Client: The target is an HPt domain-containing protein from Pedobacter.

Target sequence: MPQPNSYTAPEYEYIDLSYIETLSNGDLAFEKEIVEIFIDQILEDLHLLNTNFNEGNFNQLKQSAHYMLPSISILGLENKLKTELEALDTLDAPYKILKKHVHTITMVCQKARKEAISLVHTL

Starting nanobody sequence: QLQLVESGGGLVQAGGSMRLSCAASRNIGFPAMGWHRQAPGKQRELVAKIFYSATSYADSVKGRFTISRDNTKNTVYLQMNSLKVEDTAVYYCAAIGIDTGETYWGQGTQVTVSS

Computed backbone of the complex, before any changes:
């Protein structure tokens, strides 16, 4: 039996539902579809990000980080990844620091994806 | 600064069709866009919204209106078919900013459906 929307929603460690609740405006079918799109899209975004980093394509790395902004922002991850995203936008950090940032983005997005999968089951 | 520019409005006979366009002035950073409308003397109401491939419509326009977008042109569209006099309104493009959660509005385009 799905959990009713009227009780306290589960507290997620990574995702924040404020933005999608604003978008959905009470349309739960739309909200569920948005979260399902995030689950699939974030995998492609992370693959592209890591591929460009591993191949040393740093201009493309910056572009792939920009392309993932809608995905990471729809579930409120931008605030958790602000430092990492700014570093990729400017490319003004040493290689080892950029590597750490790409790893952090990947880890946070993968954990958020697991939370999003759980969320879909309640919608 | 983000600018949303609507086009395609005008006068159309009832039963006719019209396509509205909304171009964003900057790169696509708004996965959620939509259309609202405001008839004279009425409150602004949601018409349609889109997030990637997900769409949602007001009951009054389901089956008649279709929202779509072309990410290569930073443009969202509203195809309006089987238009009714009741569809007469100023139509506004809207985007919800990912960074701020704020809604950005276009200037609006008039749609007038004559009987």
């Amino acid at each position: 039996m799905p959990q009713p929307n009227s009780y306290t929603a589960p507290e997620y460690e990574y995702i924040d539902l404020s933005y999608i609740e604003t978008l959905s405006n009470g349309d739960l079918a739309f909200e569920k579809e948005i979260v399902e799109i995030f689950i699939d899209q974030i995998l492609e975004d992370l693959h592209l990000l890591n591929t460009n980093f591993n191949e040393g394509n740093f201009n493309q790395l910056k572009q792939s980080a920009h392309y993932m902004l809608p995905s990471i922002s729809i579930l409120g991850l931008e605030n958790k990844l602000k430092t990492e995203l700014e570093a990729l936008d400017t490319l003004d950090a040493p290689y080892k620091i950029l590597k750490k940032h790409v790893h952090t983005i990947t880890m946070v997005c993968q954990k958020a994806r697991k939370e999003a999968i759980s969320l879909v089951h309640t919608l | 600064q983000l600018q949303l520019v609507e086009s395609g409005g005008g006068l159309v006979q009832a039963g006719g069709s019209m396509r509205l366009s909304c171009a964003a002035s900057r790169n696509i950073g708004f996965p959620a866009m939509g259309w609202h409308r405001q008839a004279p003397g009425k409150q602004r109401e949601l018409v349609a919204k889109i997030f990637y491939s997900a769409t949602s419509y007001a009951d009054s326009v389901k089956g008649r209106f279709t929202i779509s977008r072309d990410n290569t042109k930073n443009t969202v569209y509203l195809q309006m078919n089987s238009l009714k006099v009741e569809d007469t309104a100023v139509y506004y493009c809207a985007a919800i900013g990912i960074d701020t959660g704020e809604t950005y509005w276009g200037q609006g385009t008039q749609v007038t459906v004559s009987s």

Consultant: All the structures and binding outcomes here are computed predictions rather than measurements.

Client: Numbering each chain sequentially, what does threonine in place of the binder's Ser56 do?

Consultant: It is predicted to bind worse than the starting design, which remains our reference. Threonine adds a methyl group in CDR2, but neither design has a reliable pose, so contacts cannot explain the loss.

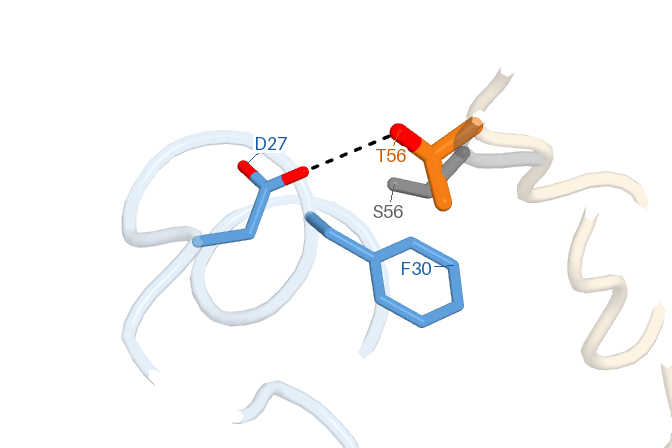
Threonine in place of Ser56, with the old side chain gray, the new one orange, and target Asp27 and Phe30 blue. In every panel, a dashed line is a polar contact in that particular model; a bond that most other predictions lack is treated as absent in the text.

Client: And aspartate in place of Ile50, also in CDR2?

Consultant: That is expected to hurt. A hydrophobic side chain becomes charged, but with no settled pose before or after, the cause is unclear.

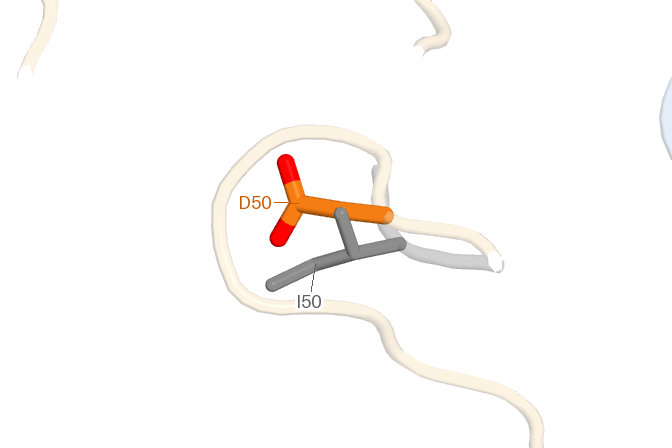
Aspartate in place of Ile50, with no target residue close enough to draw.

Client: What about aspartate in place of Ser53?

Consultant: Predicted affinity is about the same. CDR2 gains a negative charge, the binder's placement stays uncertain, and the mutation is not kept.

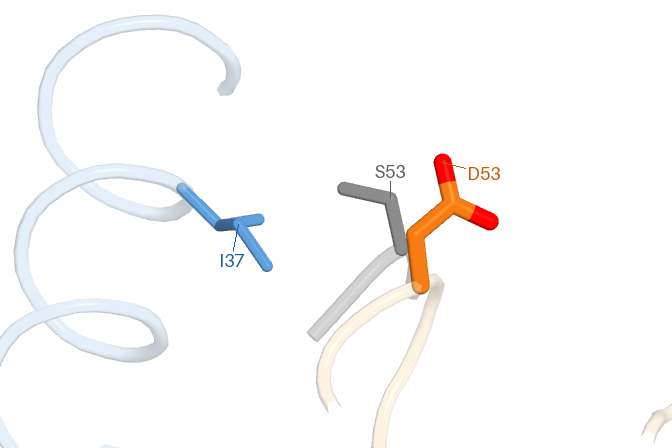
Aspartate in place of Ser53, with target Ile37.

Client: Leucine in place of Ala32, in CDR1?

Consultant: This variant is predicted to bind far better and becomes the reference. A well-defined pose appears, with Leu32 against target Leu23. The longer hydrophobic side chain probably reaches a nonpolar surface that alanine cannot, helping to seat the binder.

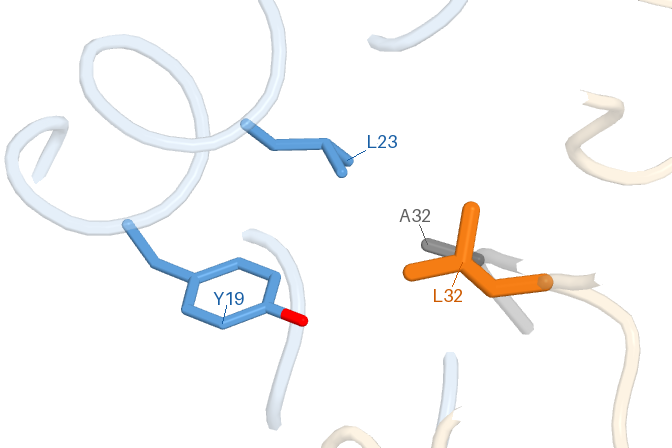
Leucine in place of Ala32, with target Tyr19 and Leu23.

Client: How about tyrosine in place of Leu32, serine of Tyr52, phenylalanine of Ser53 and arginine of Ala54?

Consultant: Predicted affinity is far lower. In the reference, Leu32 meets target Leu23, Tyr52 lies against target Ile37 and Gln41, Ser53 grazes that same Ile37, and Ala54 sits against target Phe30 and Glu33. The variant has no dependable pose. Crowding at 32 or 54 is plausible, but the mutations are not separated here.

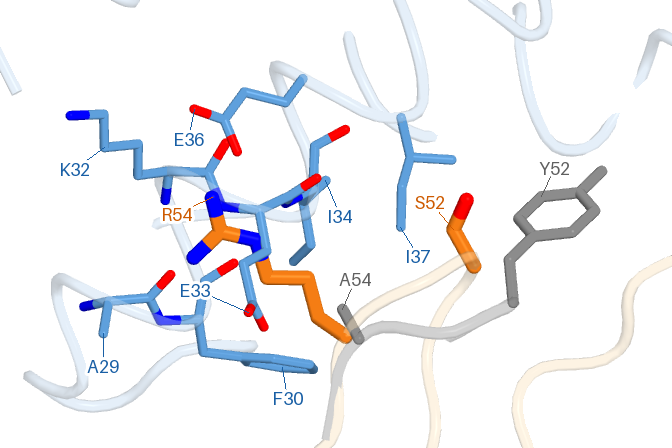
Serine in place of Tyr52 and arginine in place of Ala54, laid onto the earlier pose, with target Phe30, Glu33 and Ile37.

Client: Leucine in place of Asn27, aspartate of Gly29, leucine of Pro31 and glutamate of Asp99?

Consultant: Together they are computed to be strongly unfavorable. In CDR1, positions 29 and 31 lose target Pro70, which binder Phe30 takes up, while 27 stays unengaged. In CDR3, Glu99 only brushes target Tyr19 and Ser73. Binder Phe51 and Tyr52 also lose target Ile37 and Gln41 respectively, suggesting that the disturbance spreads to CDR2.

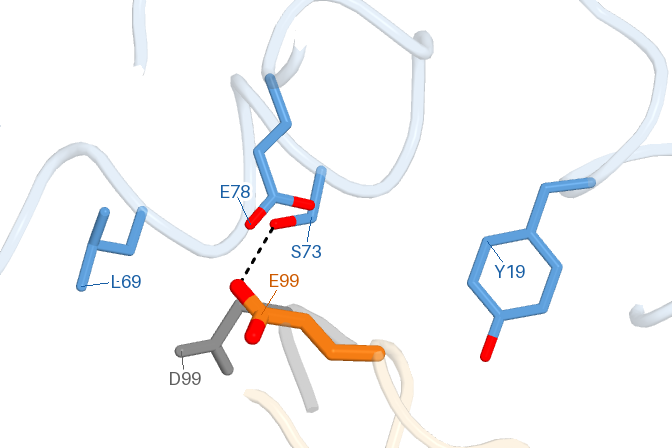
Glutamate in place of Asp99, with target Tyr19, Leu69, Ser73 and Glu78.

Client: What does serine in place of Asp99 do alone?

Consultant: Predicted binding is essentially unchanged, so the reference stands. Aspartate skims target Leu69 and Ser73, while serine skims target Ser73 and Glu78, exchanging one marginal contact for another.

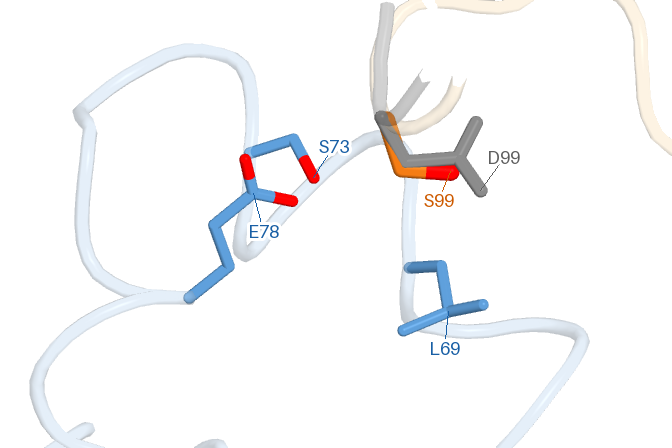
Serine in place of Asp99, with target Leu69, Ser73 and Glu78.

Client: Serine in place of Pro31, methionine of Tyr52, glycine of Ser53 and alanine of Gly97?

Consultant: The combination is predicted to bind worse. Ser31 gives up proline's contact with target Pro70. Met52 reaches that residue and keeps target Ile37, but loses Gln41. Gly53 and Ala97 make only glancing contacts, and binder Phe51 leaves target Phe30 and Ile37. The lost packing may outweigh gains elsewhere.

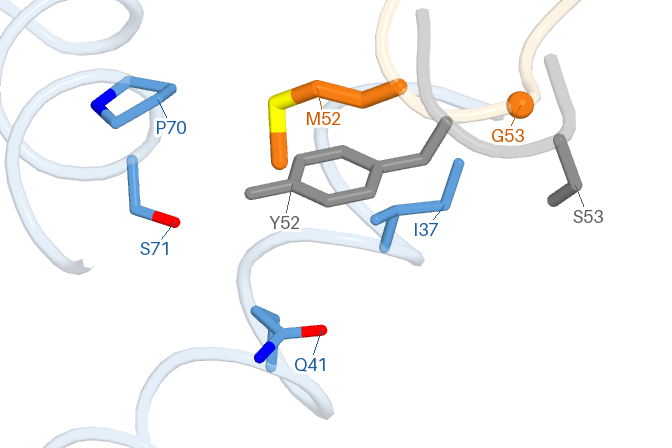
Methionine in place of Tyr52 and glycine in place of Ser53, with target Ile37, Gln41 and Pro70.

Client: And arginine in place of Ala54 by itself?

Consultant: It is expected to hurt badly. Alanine's methyl fits against target Phe30 and Glu33, whereas arginine leaves no clear pose. Although arginine could in principle pair with that glutamate, the site probably lacks room for it.

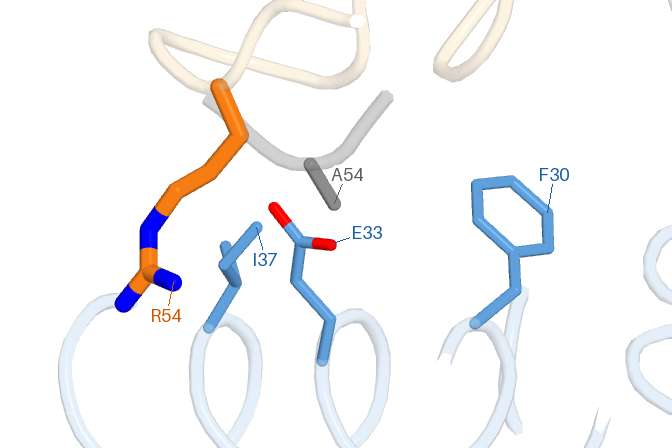
Arginine in place of Ala54, with target Phe30, Glu33 and Ile37.

Client: Leucine in place of Pro31, arginine of Tyr52, valine of Ile98 and alanine of Asp99?

Consultant: This variant is predicted to bind much worse. Positions 31 and 98 both lose target Pro70, Arg52 holds target Ile37 without Gln41, and binder Phe51 comes off target Phe30 and Ile37. New hydrogen bonds, including one from Val98's backbone to target Tyr19, apparently do not compensate. No single mutation can be blamed.

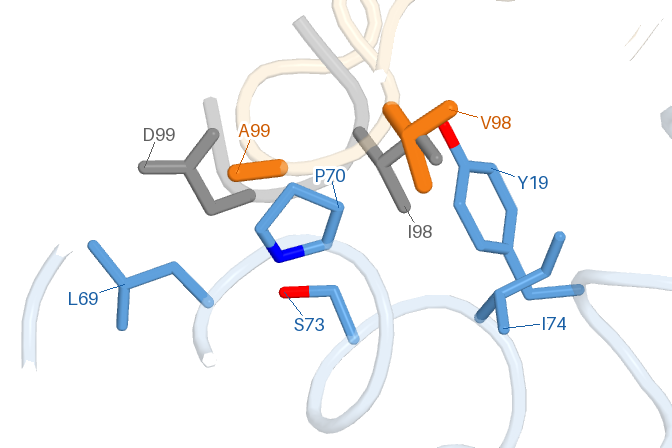
Valine in place of Ile98 and alanine in place of Asp99, with target Tyr19, Pro70, Ser73 and Ile74.

Client: What about leucine in place of Pro31, tyrosine of Phe51, serine of Ala54 and glutamine of Asp99?

Consultant: Predicted affinity is much lower. Leu31 again lacks the contact with target Pro70, and Tyr51 keeps target Ile34, Ile37 and Ile74 but loses Phe30. Gln99 remains peripheral. Ser54 preserves alanine's packing and adds a hydrogen bond to target Glu33, so an extra polar contact does not guarantee a better variant.

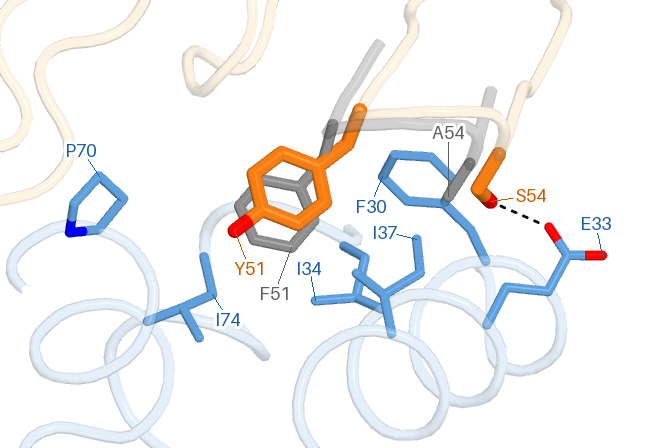
Tyrosine in place of Phe51 and serine in place of Ala54, with target Phe30, Glu33, Ile34 and Ile37.

Client: Alanine in place of Asp99, on its own?

Consultant: That is computed to be favorable, and Ala99 joins Leu32 in the reference. Aspartate's light contact with target Leu69 and Ser73 narrows to Ser73 alone, which explains little. A small nonpolar group may be cheaper to shield from water here. Charge removal alone seems insufficient, since serine makes no predicted difference.

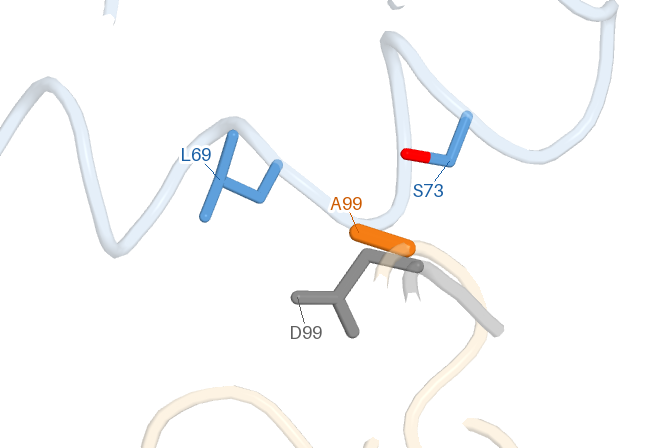
Alanine in place of Asp99, with target Leu69 and Ser73.

Client: How does aspartate in place of Ala54 fare?

Consultant: It is predicted to bind far worse. Alanine's fit against target Phe30 and Glu33 gives way to an uncertain pose. A carboxylate probably suits neither the aromatic ring nor the nearby acid, and arginine's similar result suggests that size matters too.

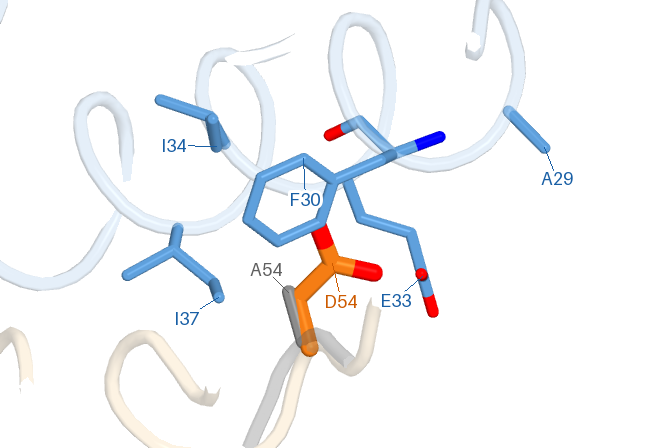
Aspartate in place of Ala54, laid onto the earlier pose, with target Phe30 and Glu33.

Client: Methionine in place of Gly29, valine of Lys49, leucine of Tyr52 and methionine of Thr55?

Consultant: These are expected to hurt greatly. The binder shifts, with Met29 settling against target His66, Tyr67 and Pro70 while CDR2 loosens. Val49 cannot make lysine's hydrogen bond to the backbone of target Leu23, Leu52 and Met55 have no lasting contacts, and binder Ser56 loses its hydrogen bond to target Asp27. The added hydrophobic contact seems a poor trade for those anchors.

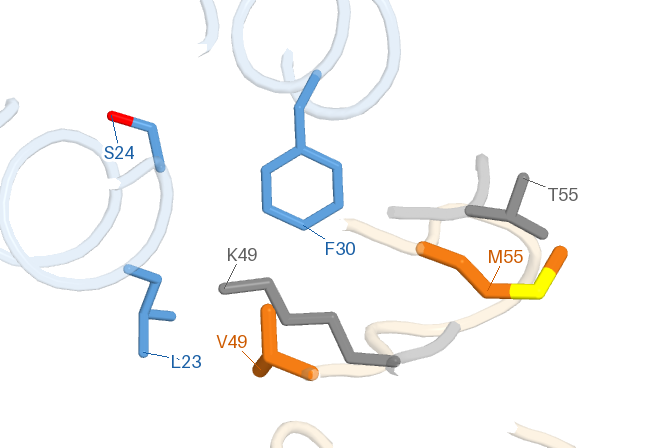
Valine in place of Lys49 and methionine in place of Thr55, with target Leu23, Ser24 and Phe30.

Client: Tyrosine in place of Phe51, asparagine of Tyr52, threonine of Ser53 and serine of Ala99?

Consultant: The set is computed to be very unfavorable. Positions 51 and 53 keep their partners, but the shorter Asn52 loses target Gln41, Ser99 grazes target Glu78 instead of Ser73, and binder Lys49 no longer rests against target Leu23. Less reach at 52 and the loss of Ala99 may both contribute.

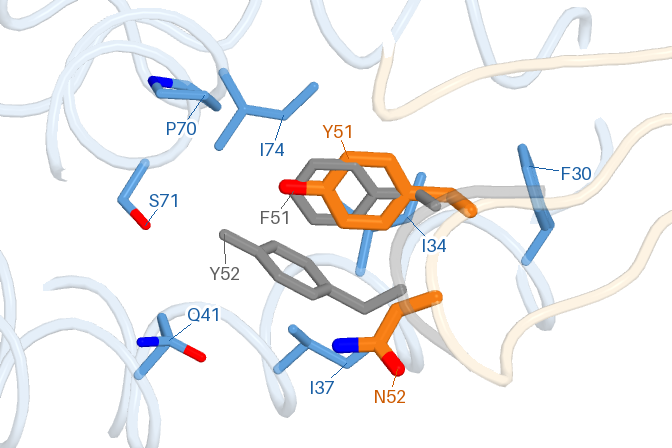
Tyrosine in place of Phe51 and asparagine in place of Tyr52, with target Phe30, Ile34, Ile37 and Gln41.

Client: Tyrosine in place of Phe51, arginine of Tyr52, valine of Ile98 and lysine of Gly101?

Consultant: Predicted affinity is higher, and all four enter the reference. Where glycine has no stable contact, Lys101 lies along target Tyr19 and forms a salt bridge with Glu78. Val98 packs less widely than isoleucine but gains a backbone hydrogen bond to target Tyr19. Arg52 retains target Ile37 and Gln41, while Tyr51 keeps only Ile34 and Ile74. Binder Phe30 takes over target Pro70 from Pro31. The salt bridge is an appealing explanation, but no variant isolates it.

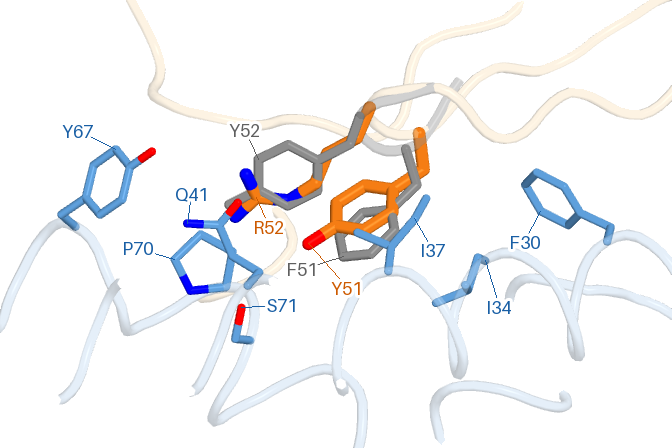
Tyrosine in place of Phe51 and arginine in place of Tyr52, with target Ile34, Ile37 and Gln41.

Client: Methionine in place of Arg52, glycine of Ser53, aspartate of Ala99 and glycine of Lys101?

Consultant: This variant is predicted to bind far worse, and its placement becomes unreliable. It removes the side chains that meet target Ile37 and Gln41 from position 52, Leu69 from 99, and Tyr19 and Glu78 from 101. Weakening CDR2 and CDR3 together probably leaves too little support.

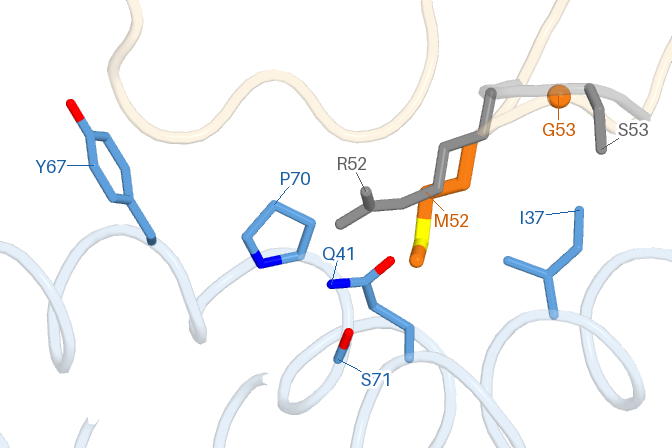
Methionine in place of Arg52 and glycine in place of Ser53, with target Ile37, Gln41 and Tyr67.

Client: And phenylalanine in place of Val98?

Consultant: Predicted affinity is sharply lower. The ring keeps target Pro70 and Ile74 and adds packing with Tyr19 and Ser73, but the backbone hydrogen bond to Tyr19 disappears. Binder Phe30 also loses target Tyr67, and Ala99 loses target Leu69. The bulk probably pushes neighboring residues out of position.

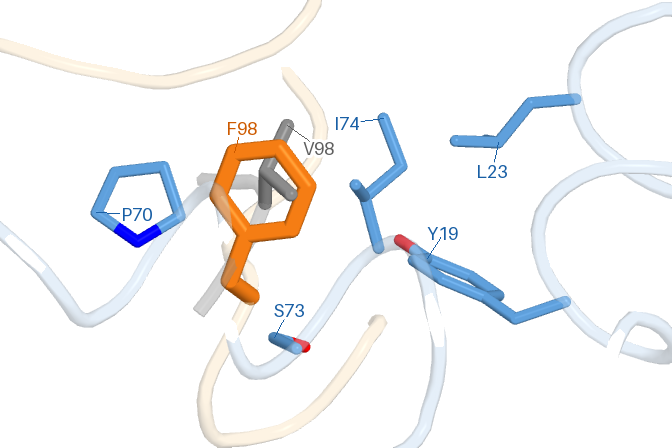
Phenylalanine in place of Val98, with target Tyr19, Pro70, Ser73 and Ile74.

Client: Aspartate in place of Arg52, tyrosine of Ala54, and isoleucine of both Ser56 and Lys101?

Consultant: They are computed to be highly unfavorable, with no convincing pose. Isoleucine can replace neither Ser56's hydrogen bond to target Asp27 nor Lys101's salt bridge to target Glu78. Asp52 has less reach toward target Ile37 and Gln41, and Tyr54 probably crowds target Phe30 and Glu33. Their separate effects are unknown.

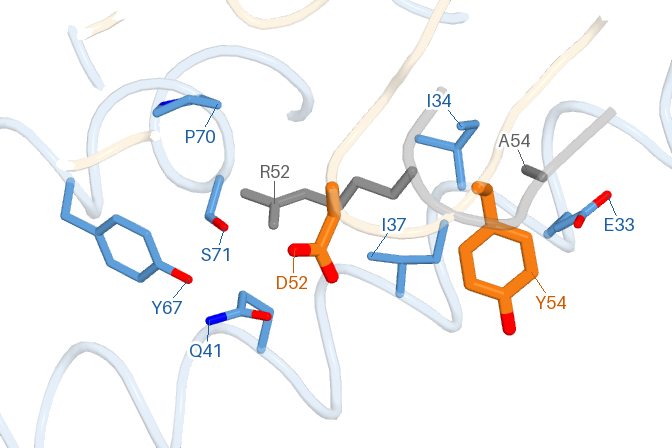
Tyrosine in place of Ala54 and aspartate in place of Arg52, with target Glu33, Ile37 and Gln41.

Client: Which design comes out best overall?

Consultant: The one carrying Leu32, Tyr51, Arg52, Val98, Ala99 and Lys101. It is predicted to bind far better than the start, with a confidently modelled interface.

Final sequence: QLQLVESGGGLVQAGGSMRLSCAASRNIGFPLMGWHRQAPGKQRELVAKIYRSATSYADSVKGRFTISRDNTKNTVYLQMNSLKVEDTAVYYCAAIGVATKETYWGQGTQVTVSS

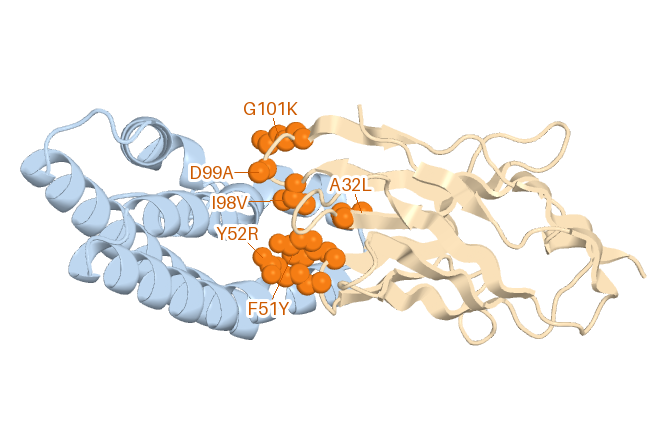
The whole final complex, with the target pale blue, the binder pale orange and side chains that differ from the start as orange spheres.

Client: What does this target want from a binder?

Consultant: The predictions favor close packing on its hydrophobic helical surface, supported by polar contacts. The clearest single gains are leucine at binder position 32, against target Leu23 and Phe30, and alanine at 99, beside target Leu69. The binder's own aromatic Phe30 covers target Tyr67 and Pro70.

In CDR2, they favor a tiny residue at 54, an aromatic at 51 against target Ile34 and Ile74, and a long side chain at 52 spanning target Ile37 and Gln41. Lys49 hydrogen-bonds to the target backbone at Leu23 and Ser24, and Ser56 to target Asp27. In CDR3, they favor a compact aliphatic residue at 98, against target Pro70 and Ile74, and lysine at 101, reaching target Tyr19 and Glu78. The preferences at 49, 51, 52 and 101 are less certain because they rest on combined mutations.

The predictions argue against bulk or charge at 54, a large ring at 98, and trading the polar anchors for hydrophobic side chains.